# Varying an antibody Fv against a Corynebacterium IrrE-like protein

The starting design was an antibody Fv set against a mostly helical surface of an IrrE N-terminal-like domain-containing protein from Corynebacterium. Every complex described here was modelled, and every outcome was predicted from those models rather than measured.

Target: MIDALIDVAEARGYQVRWHLGGPKAAWLPHQRAVTLRHGMSDADTLCALAHELGHAHYGDPPGCDPACEQRADRFAARLLISPVEYAAAERAYGPHAAHIAHELGVTVHLVHVWRTMTHIQITA

Starting design: VH: QVQLVQSGAEVKKPGSSVKVSCKASGYTPTFYFDHWVRQAPGQGLEWIGVIIPQFDIIAYNQKFKGRATITADKSTSTAYMELSSLRSEDTAVYYCARTEKTTIRSSYTLDVWGQGTLVTVSS VL: QIQLTQSPSSLSASVGDRVTITCSASSSVNDIYWYQQKPGKAPKAWIYKTSNLESGVPSRFSGSGSGTDYTLTISSLQPEDFATYYCQQVSSLRYTFGGGTKVEIK

Predicted structure:
């Protein structure tokens, strides 16, 4: 998944750059680049990359506001978590977000983001 | 398990266009690559292009740039490939192909193939 | 654009023979993917990421290589291995297939 998202970023004309230390990730629109901290878990790397691709998708400015960050989080959740795979994980491992996140290879934060989107759809 | 079902065989005149459809049924992942590959009679596999609907990304083999148009309808899980200005050399079986899994292990493997669509271009 | 050259283009061998198919890239690639195709059928994924067998692929098949030079080996050819084998690479989302190697049983 990570290599596929790197290829997607590069196909859109963005560089993916790695660094030691510093922030987990950043969107650098003026440099046409996404940065990632080396040495993170696969789940952290995947979710951080998907989040920054959200900023790229929407054309966000650097250091955007909380609403913009939420939009990028929701983009990452839609990209990385399917209703079918979530339901299968919940059936197998119960409703706890940490167990589901582990099974899906994503962060607990992203599972929570996904749940807020799905609960709105389910209540209809 | 994903199944890819393609539209039926077509007979076309030179200079016309053909549009082949590929419908996915069963589980559809949140992120996938829809590829088109053709094979002329007695010949090898030739990659035409790919669409990644979730990102609105399309890449073409340079050979087909300007003649091939790949589109997708996410709501029906259907991909399309249109080839214009047909010539006799375009006579081939046209395949759609997809990765069955979204994991890094299989994201580049064409592990699910449609049955193929024979397109015959003759006068 | 990376080109893949397969060698040989065809071969005939007896049951039990060791068969080696080569795939050479015009420039360095990360991995090669292999497909088996029987007449009248769509190709099947066979080996992924150079050396990993797909589910159901017999252990007599192996893949190896790095850089520009890759191989598919059948340690003891069986009658059901009659097929055409294609190598494939991906770079910047663009796929390239080799020309294929047709394996015929004597």
């Amino acid at each position: 998944m990570i290599d596929a998202l790197i290829d997607v970023a590069e196909a859109r004309g963005y560089q993916v750059r790695w660094h030691l230390g510093g922030p987990k990730a950043a969107w650098l629109p003026h440099q046409r680049a996404v940065t990632l901290r080396h040495g993170m878990s696969d789940a952290d790397t995947l979710c951080a990359l998907a989040h920054e691709l959200g900023h790229a998708h929407y054309g966000d400015p650097p250091g955007c506001d909380p609403a913009c960050e939420q939009r990028a989080d929701r983009f990452a959740a839609r990209l990385l978590i399917s209703p079918v795979e979530y339901a299968a994980a919940e059936r197998a491992y119960g409703p706890h977000a940490a167990h589901i996140a582990h099974e899906l290879g994503v962060t607990v934060h992203l599972v929570h983001v996904w749940r807020t989107m799905t609960h709105i759809q389910i209540t209809a | 398990q994903v199944q890819l079902v393609q539209s039926g065989a077509e007979v076309k005149k030179p200079g016309s266009s053909v549009k082949v459809s590929c419908k996915a049924s069963g589980y559809t992942p949140t992120f996938y690559f829809d590829h088109w590959v053709r094979q002329a009679p007695g010949q090898g596999l030739e990659w035409i292009g790919v669409i990644i609907p979730q990102f609105d990304i399309i890449a073409y083999n340079q050979k087909f740039k300007g003649r091939a148009t790949i589109t997708a309808d996410k709501s029906t899980s259907t991909a399309y490939m249109e080839l214009s200005s047909l010539r006799s050399e375009d006579t081939a079986v046209y395949y759609c192909a997809r990765t069955e899994k979204t994991t890094i292990r299989s994201s580049y493997t064409l592990d699910v193939w449609g049955q193929g669509t024979l397109v015959t271009v003759s006068s | 654009q990376i080109q893949l050259t397969q060698s040989p283009s065809s071969l005939s061998a007896s049951v039990g023979d060791r068969v080696t198919i080569t795939c050479s890239a015009s420039s360095s690639v990360n991995d090669i993917y292999w497909y088996q195709q029987k007449p009248g059928k769509a190709p099947k994924a066979w080996i992924y990421k150079t050396s990993n067998l797909e589910s159901g692929v017999p252990s007599r098949f192996s893949g190896s290589g790095s850089g520009t030079d890759y191989t598919l080996t059948i340690s003891s050819l069986q009658p059901e291995d009659f097929a055409t084998y294609y190598c494939q690479q991906v770079s910047s989302l663009r796929y390239t297939f080799g020309g294929g190697t047709k394996v015929e049983i004597k």

HC and LC mark the binder's heavy and light chains, each numbered sequentially. HC Phe31 in CDR-H1 and HC Phe55 in CDR-H2 shared a hydrophobic patch around target Leu5 and Leu79. To one side, HC Tyr27 rested on target Val84, while HC Ile57, HC Tyr108 and LC Leu93 lined the target's N-terminal helix.

## Step 1: HC Phe33Asn

A small amide replaced the CDR-H1 ring that lay against target Ala4. Predicted affinity fell relative to the start. The variant could not be placed reliably, but it may have missed the ring's nonpolar cover over the helix.

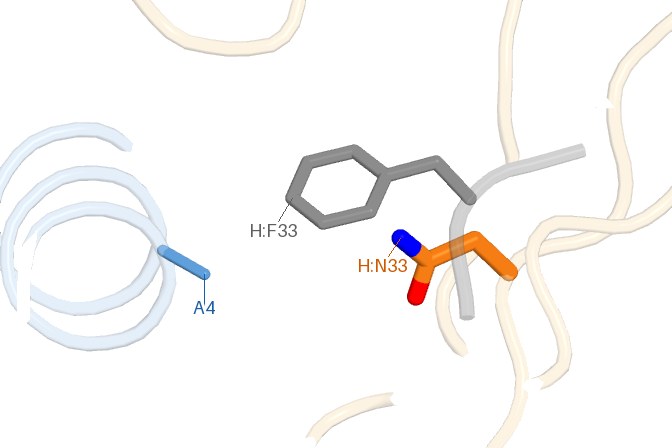
HC Phe33Asn beside target Ala4, with the old side chain gray, the new one orange and the target's residues blue. Here and below, any dashes link polar atoms that lie close in one sampled model; the text goes by what most predictions agree on, which may be fewer bonds.

## Step 2: HC Ile52Trp

HC Ile52 in CDR-H2, which only grazed target Val8, became tryptophan. The calculation disfavored the mutation and gave no dependable pose. Perhaps an indole was too bulky for the space beside the helix.

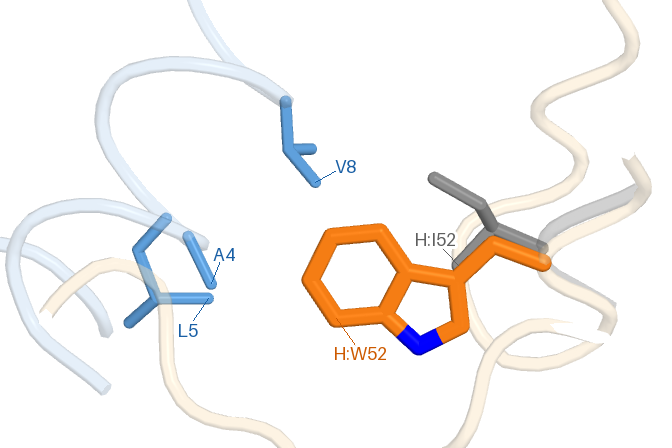
HC Ile52Trp, laid onto the earlier design's pose, near target Ala4, Leu5 and Val8.

## Step 3: HC Tyr27Leu

Leucine took the place of the tyrosine resting on target Val84. This variant came out behind the start in the prediction. Its binding mode was uncertain, though a shorter, branched side chain might reach that valine less well than a flat ring.

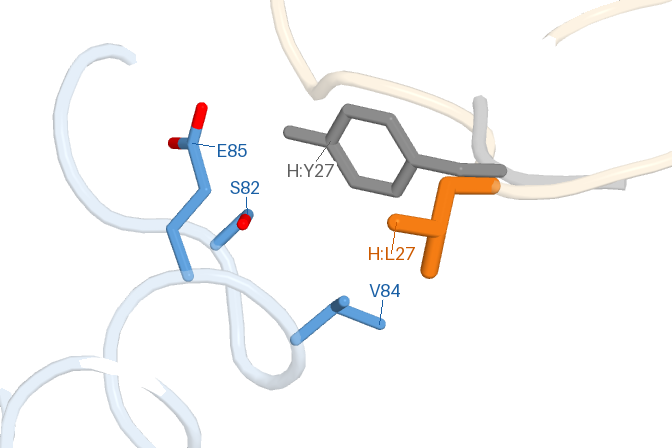
HC Tyr27Leu, overlaid on the earlier pose, with target Ser82, Val84 and Glu85.

## Step 4: HC Phe31Lys

HC Phe31, nestled among target Met1, Ala4, Leu5 and Leu79, was changed to lysine. Predicted affinity fell sharply, and the start remained the running best. No trustworthy pose emerged, but the likely cost was trading aromatic packing for a charge in nonpolar surroundings.

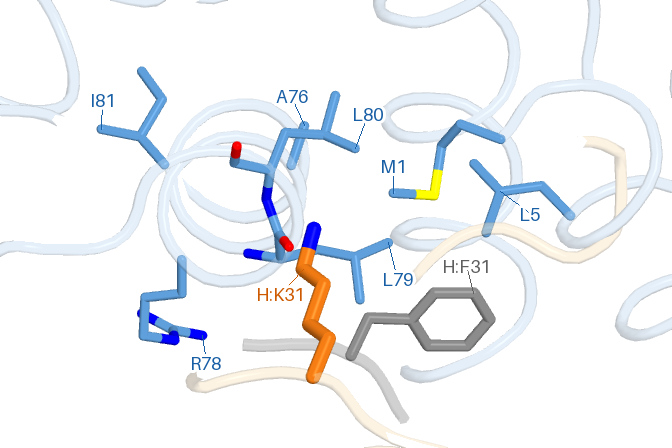
HC Phe31Lys, superimposed on the earlier pose, with target Met1, Leu5 and the segment around Leu79.

## Step 5: HC Gln54Val

Valine replaced a CDR-H2 glutamine that had no consistent contact with the target. The variant ranked far better and became the running best. HC Val54 packed against target Leu79, probably extending the hydrophobic cluster beside HC Phe55 with a compact side chain that is easy to bury.

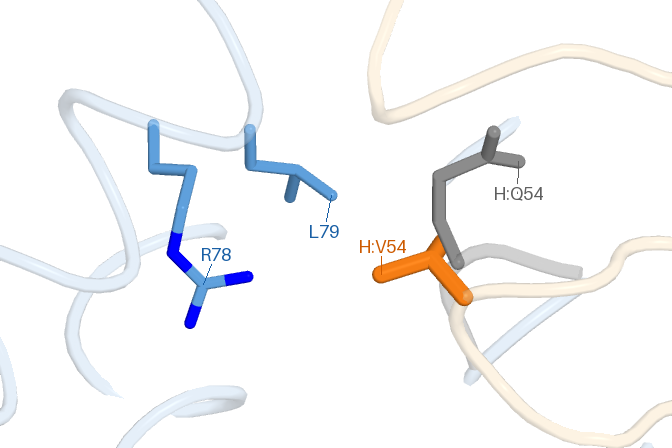
HC Gln54Val beside target Arg78 and Leu79.

## Step 6: HC Tyr108Glu

With HC Val54 carried forward, HC Tyr108 in CDR-H3 became glutamate. The tyrosine had lain against target Asp3 and Ala4, hydrogen bonding to their backbones and to Asp7. The mutation was predicted to be harmful and was dropped.

The glutamate still touched target Ala4 but brought a negative charge close to Asp7. Repulsion and lost hydrogen bonds plausibly outweighed gains elsewhere, including a salt bridge between LC Lys49 and target Asp3.

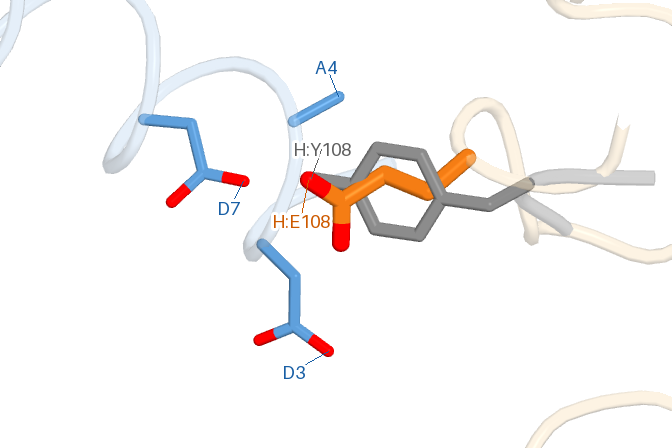
HC Tyr108Glu with target Asp3, Ala4 and Asp7.

## Step 7: HC Phe31Val

Valine was substituted for HC Phe31, which in the running best contacted target Met1, Leu5, Val8 and Leu79. The calculation strongly disfavored it. There was no convincing pose to inspect, but hydrophobicity alone seemed insufficient here without the ring's size and reach.

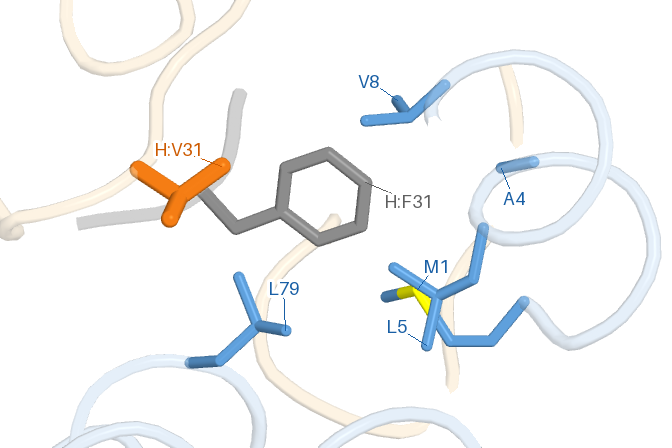
HC Phe31Val among target Met1, Ala4, Leu5, Val8 and Leu79.

## Step 8: HC Thr103Pro

HC Thr103 in CDR-H3, which brushed target Met1, Glu85 and Leu104, became proline. Predicted affinity rose, and the mutation joined HC Val54 in the running best.

The proline settled against target Leu46, Leu80 and Gly105, and neighbouring HC Ile104 gained contact with target Leu104. Better nonpolar packing, perhaps helped by a stiffer loop, apparently more than offset the loss of HC Tyr108's hydrogen bonds to the backbone of target Asp3 and Ala4.

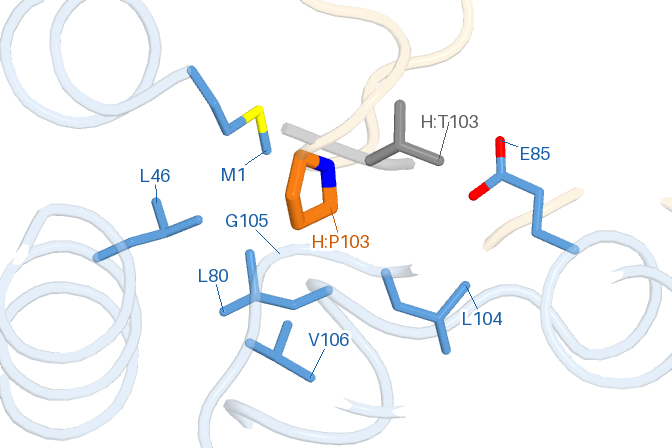
HC Thr103Pro with target Met1, Leu46, Leu80, Glu85, Leu104 and Gly105.

## Step 9: HC Ile57Glu and LC Leu93Lys

Glutamate replaced HC Ile57, which lay across target Val8, Ala11 and Arg12, while lysine replaced LC Leu93, which touched target Asp7. The pair came out far behind in the prediction and was discarded.

The variant had no reliable pose. Although each new charge had a potential partner nearby, stripping nonpolar contact from the helix may have cost more than salt bridges could repay. Neither mutation could be blamed individually.

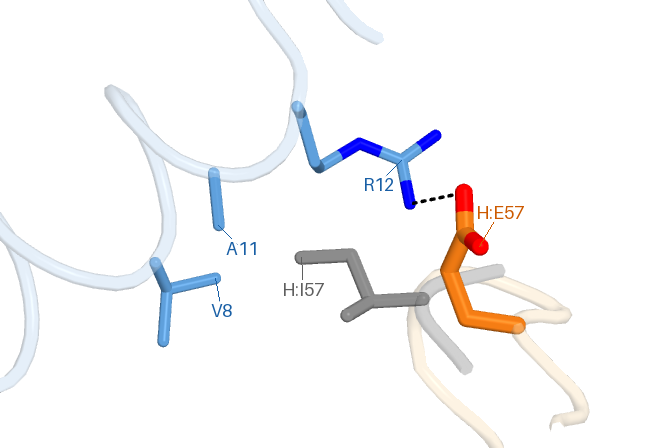
HC Ile57Glu near target Val8, Ala11 and Arg12.

## Step 10: HC Ile104Arg

HC Ile104, leaning on target Glu85 and Leu104, was changed to arginine. Predicted affinity hardly moved, so isoleucine stayed. The arginine kept contact with target Leu104 and hydrogen bonded to the backbone of target His102, possibly just replacing a bond otherwise made to water.

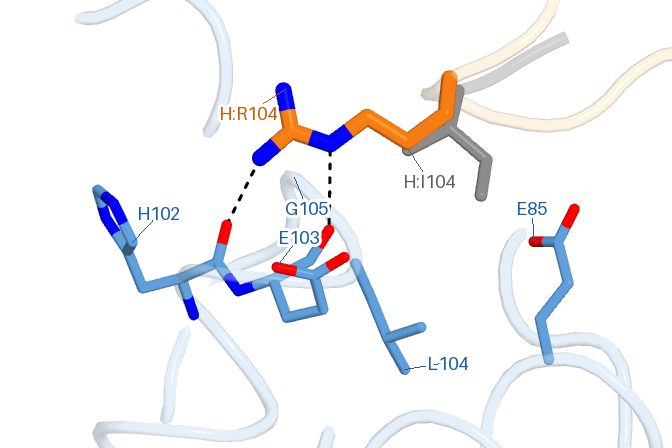
HC Ile104Arg with target Glu85 and His102 through Gly105.

## Step 11: HC Ile57Val and HC Lys101Phe

HC Ile57, on target Val8, Ala11 and Arg12, was shortened to valine, and HC Lys101 in CDR-H3, on target Met1 and Ala4, became phenylalanine. The calculation favored the combination, and both entered the running best.

HC Val57 retained target Ala11 and Arg12, while HC Phe101 touched the same residues as the lysine had. HC Phe33 and HC Ile52 now met target Val8, and HC Phe31 reached Ala4. The fit around the helix may have tightened, but the credit could not be divided.

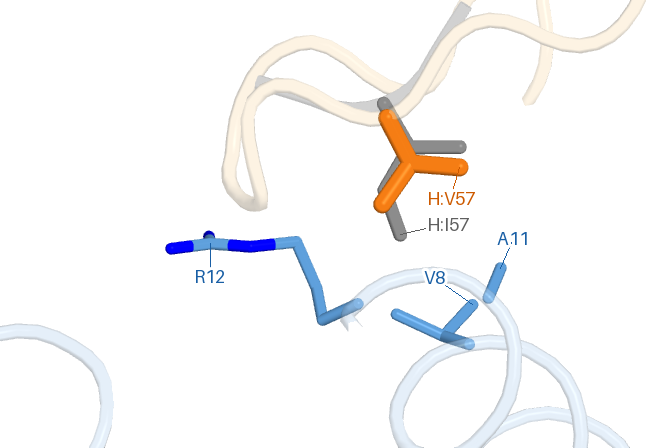
HC Ile57Val beside target Val8, Ala11 and Arg12.

## Step 12: HC Phe101Thr

Threonine replaced the newly installed ring on target Met1 and Ala4. The variant ranked about level, and the running best kept phenylalanine.

The threonine only skimmed target Met1. HC Ile104 gained contact with target Glu103 and Gly105, while HC Phe33 and LC Leu93 lost target Val8. The ring thus seemed dispensable, although step 11's gain could still have come from HC Val57, from removing the lysine, or from both.

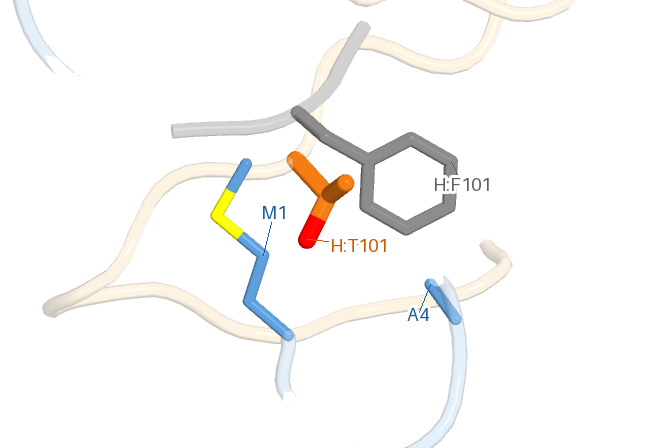
HC Phe101Thr next to target Met1 and Ala4.

## Step 13: HC Ile104His

HC Ile104, still against target Glu85 and Leu104, became histidine. This was predicted to be harmless but no help, and was not kept. The histidine lay along target Glu103 through Gly105, hydrogen bonding to the backbone at both ends, while HC Phe55 lost its backbone hydrogen bond with target Arg12. As with arginine, new polar contacts seemed only to break even.

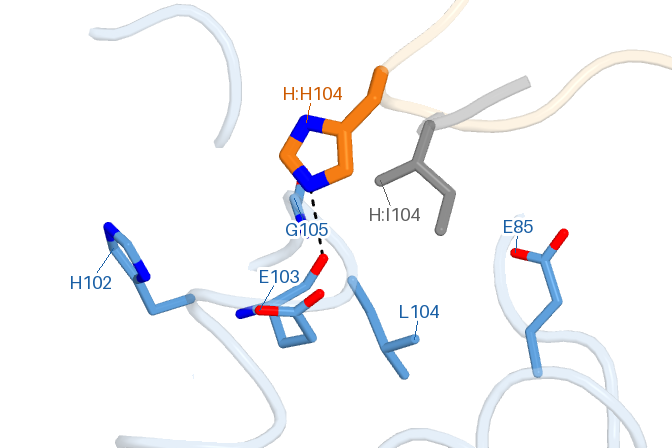
HC Ile104His with target Glu85 and His102 through Gly105.

## Step 14: HC Phe31Glu

Glutamate replaced HC Phe31, by now surrounded by target Met1, Ala4, Leu5, Val8 and Leu79. Predicted affinity fell steeply, leaving the running best unchanged.

The glutamate kept only target Leu79. HC Phe101 picked up target Leu5 and Leu79, but HC Phe33 and HC Ile52 lost target Val8. Together with the lysine and valine variants, this suggested a pocket that needed a large nonpolar side chain.

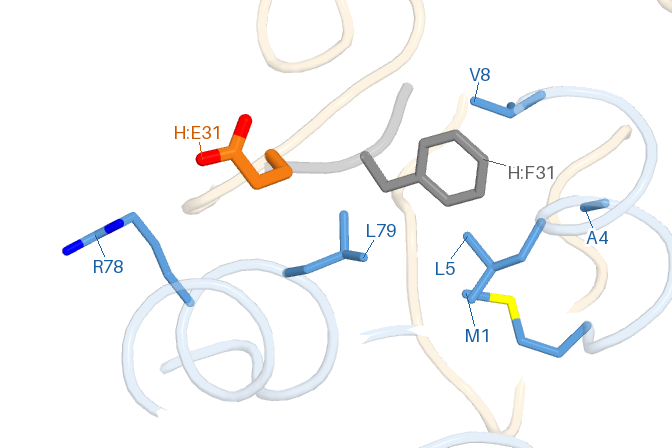
HC Phe31Glu among target Met1, Ala4, Leu5, Val8, Arg78 and Leu79.

## The best design and what the target wants

The best design came from step 11 and carried HC Gln54Val, Ile57Val, Lys101Phe and Thr103Pro. It ranked far better than the start, with a confidently modelled interface.

Final design: VH: QVQLVQSGAEVKKPGSSVKVSCKASGYTPTFYFDHWVRQAPGQGLEWIGVIIPVFDVIAYNQKFKGRATITADKSTSTAYMELSSLRSEDTAVYYCARTEFTPIRSSYTLDVWGQGTLVTVSS VL: QIQLTQSPSSLSASVGDRVTITCSASSSVNDIYWYQQKPGKAPKAWIYKTSNLESGVPSRFSGSGSGTDYTLTISSLQPEDFATYYCQQVSSLRYTFGGGTKVEIK

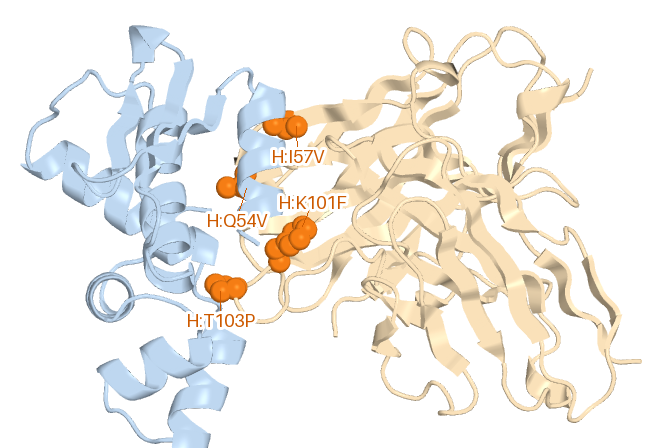
The whole final complex, with the target pale blue, the binder pale orange and side chains that differ from the start as orange spheres.

The predictions favored a hydrophobic core over target Leu5, Val8, Phe75 and Leu79, with a large ring at HC 31 and a compact nonpolar residue at HC 54. HC Phe55 shared that core but was never varied. Around it, they favored proline at HC 103 against target Leu46 and Leu80, aromatics at HC 27 and 33, and a hydrogen-bonding tyrosine at HC 108. Valine at HC 57 was favored as part of a pair, while HC 101 and 104 tolerated quite different side chains.

The calculations argued against shrinking or charging HC 31, putting tryptophan's bulk at HC 52, bringing an acid near target Asp7, and charging HC 57 and LC 93 together.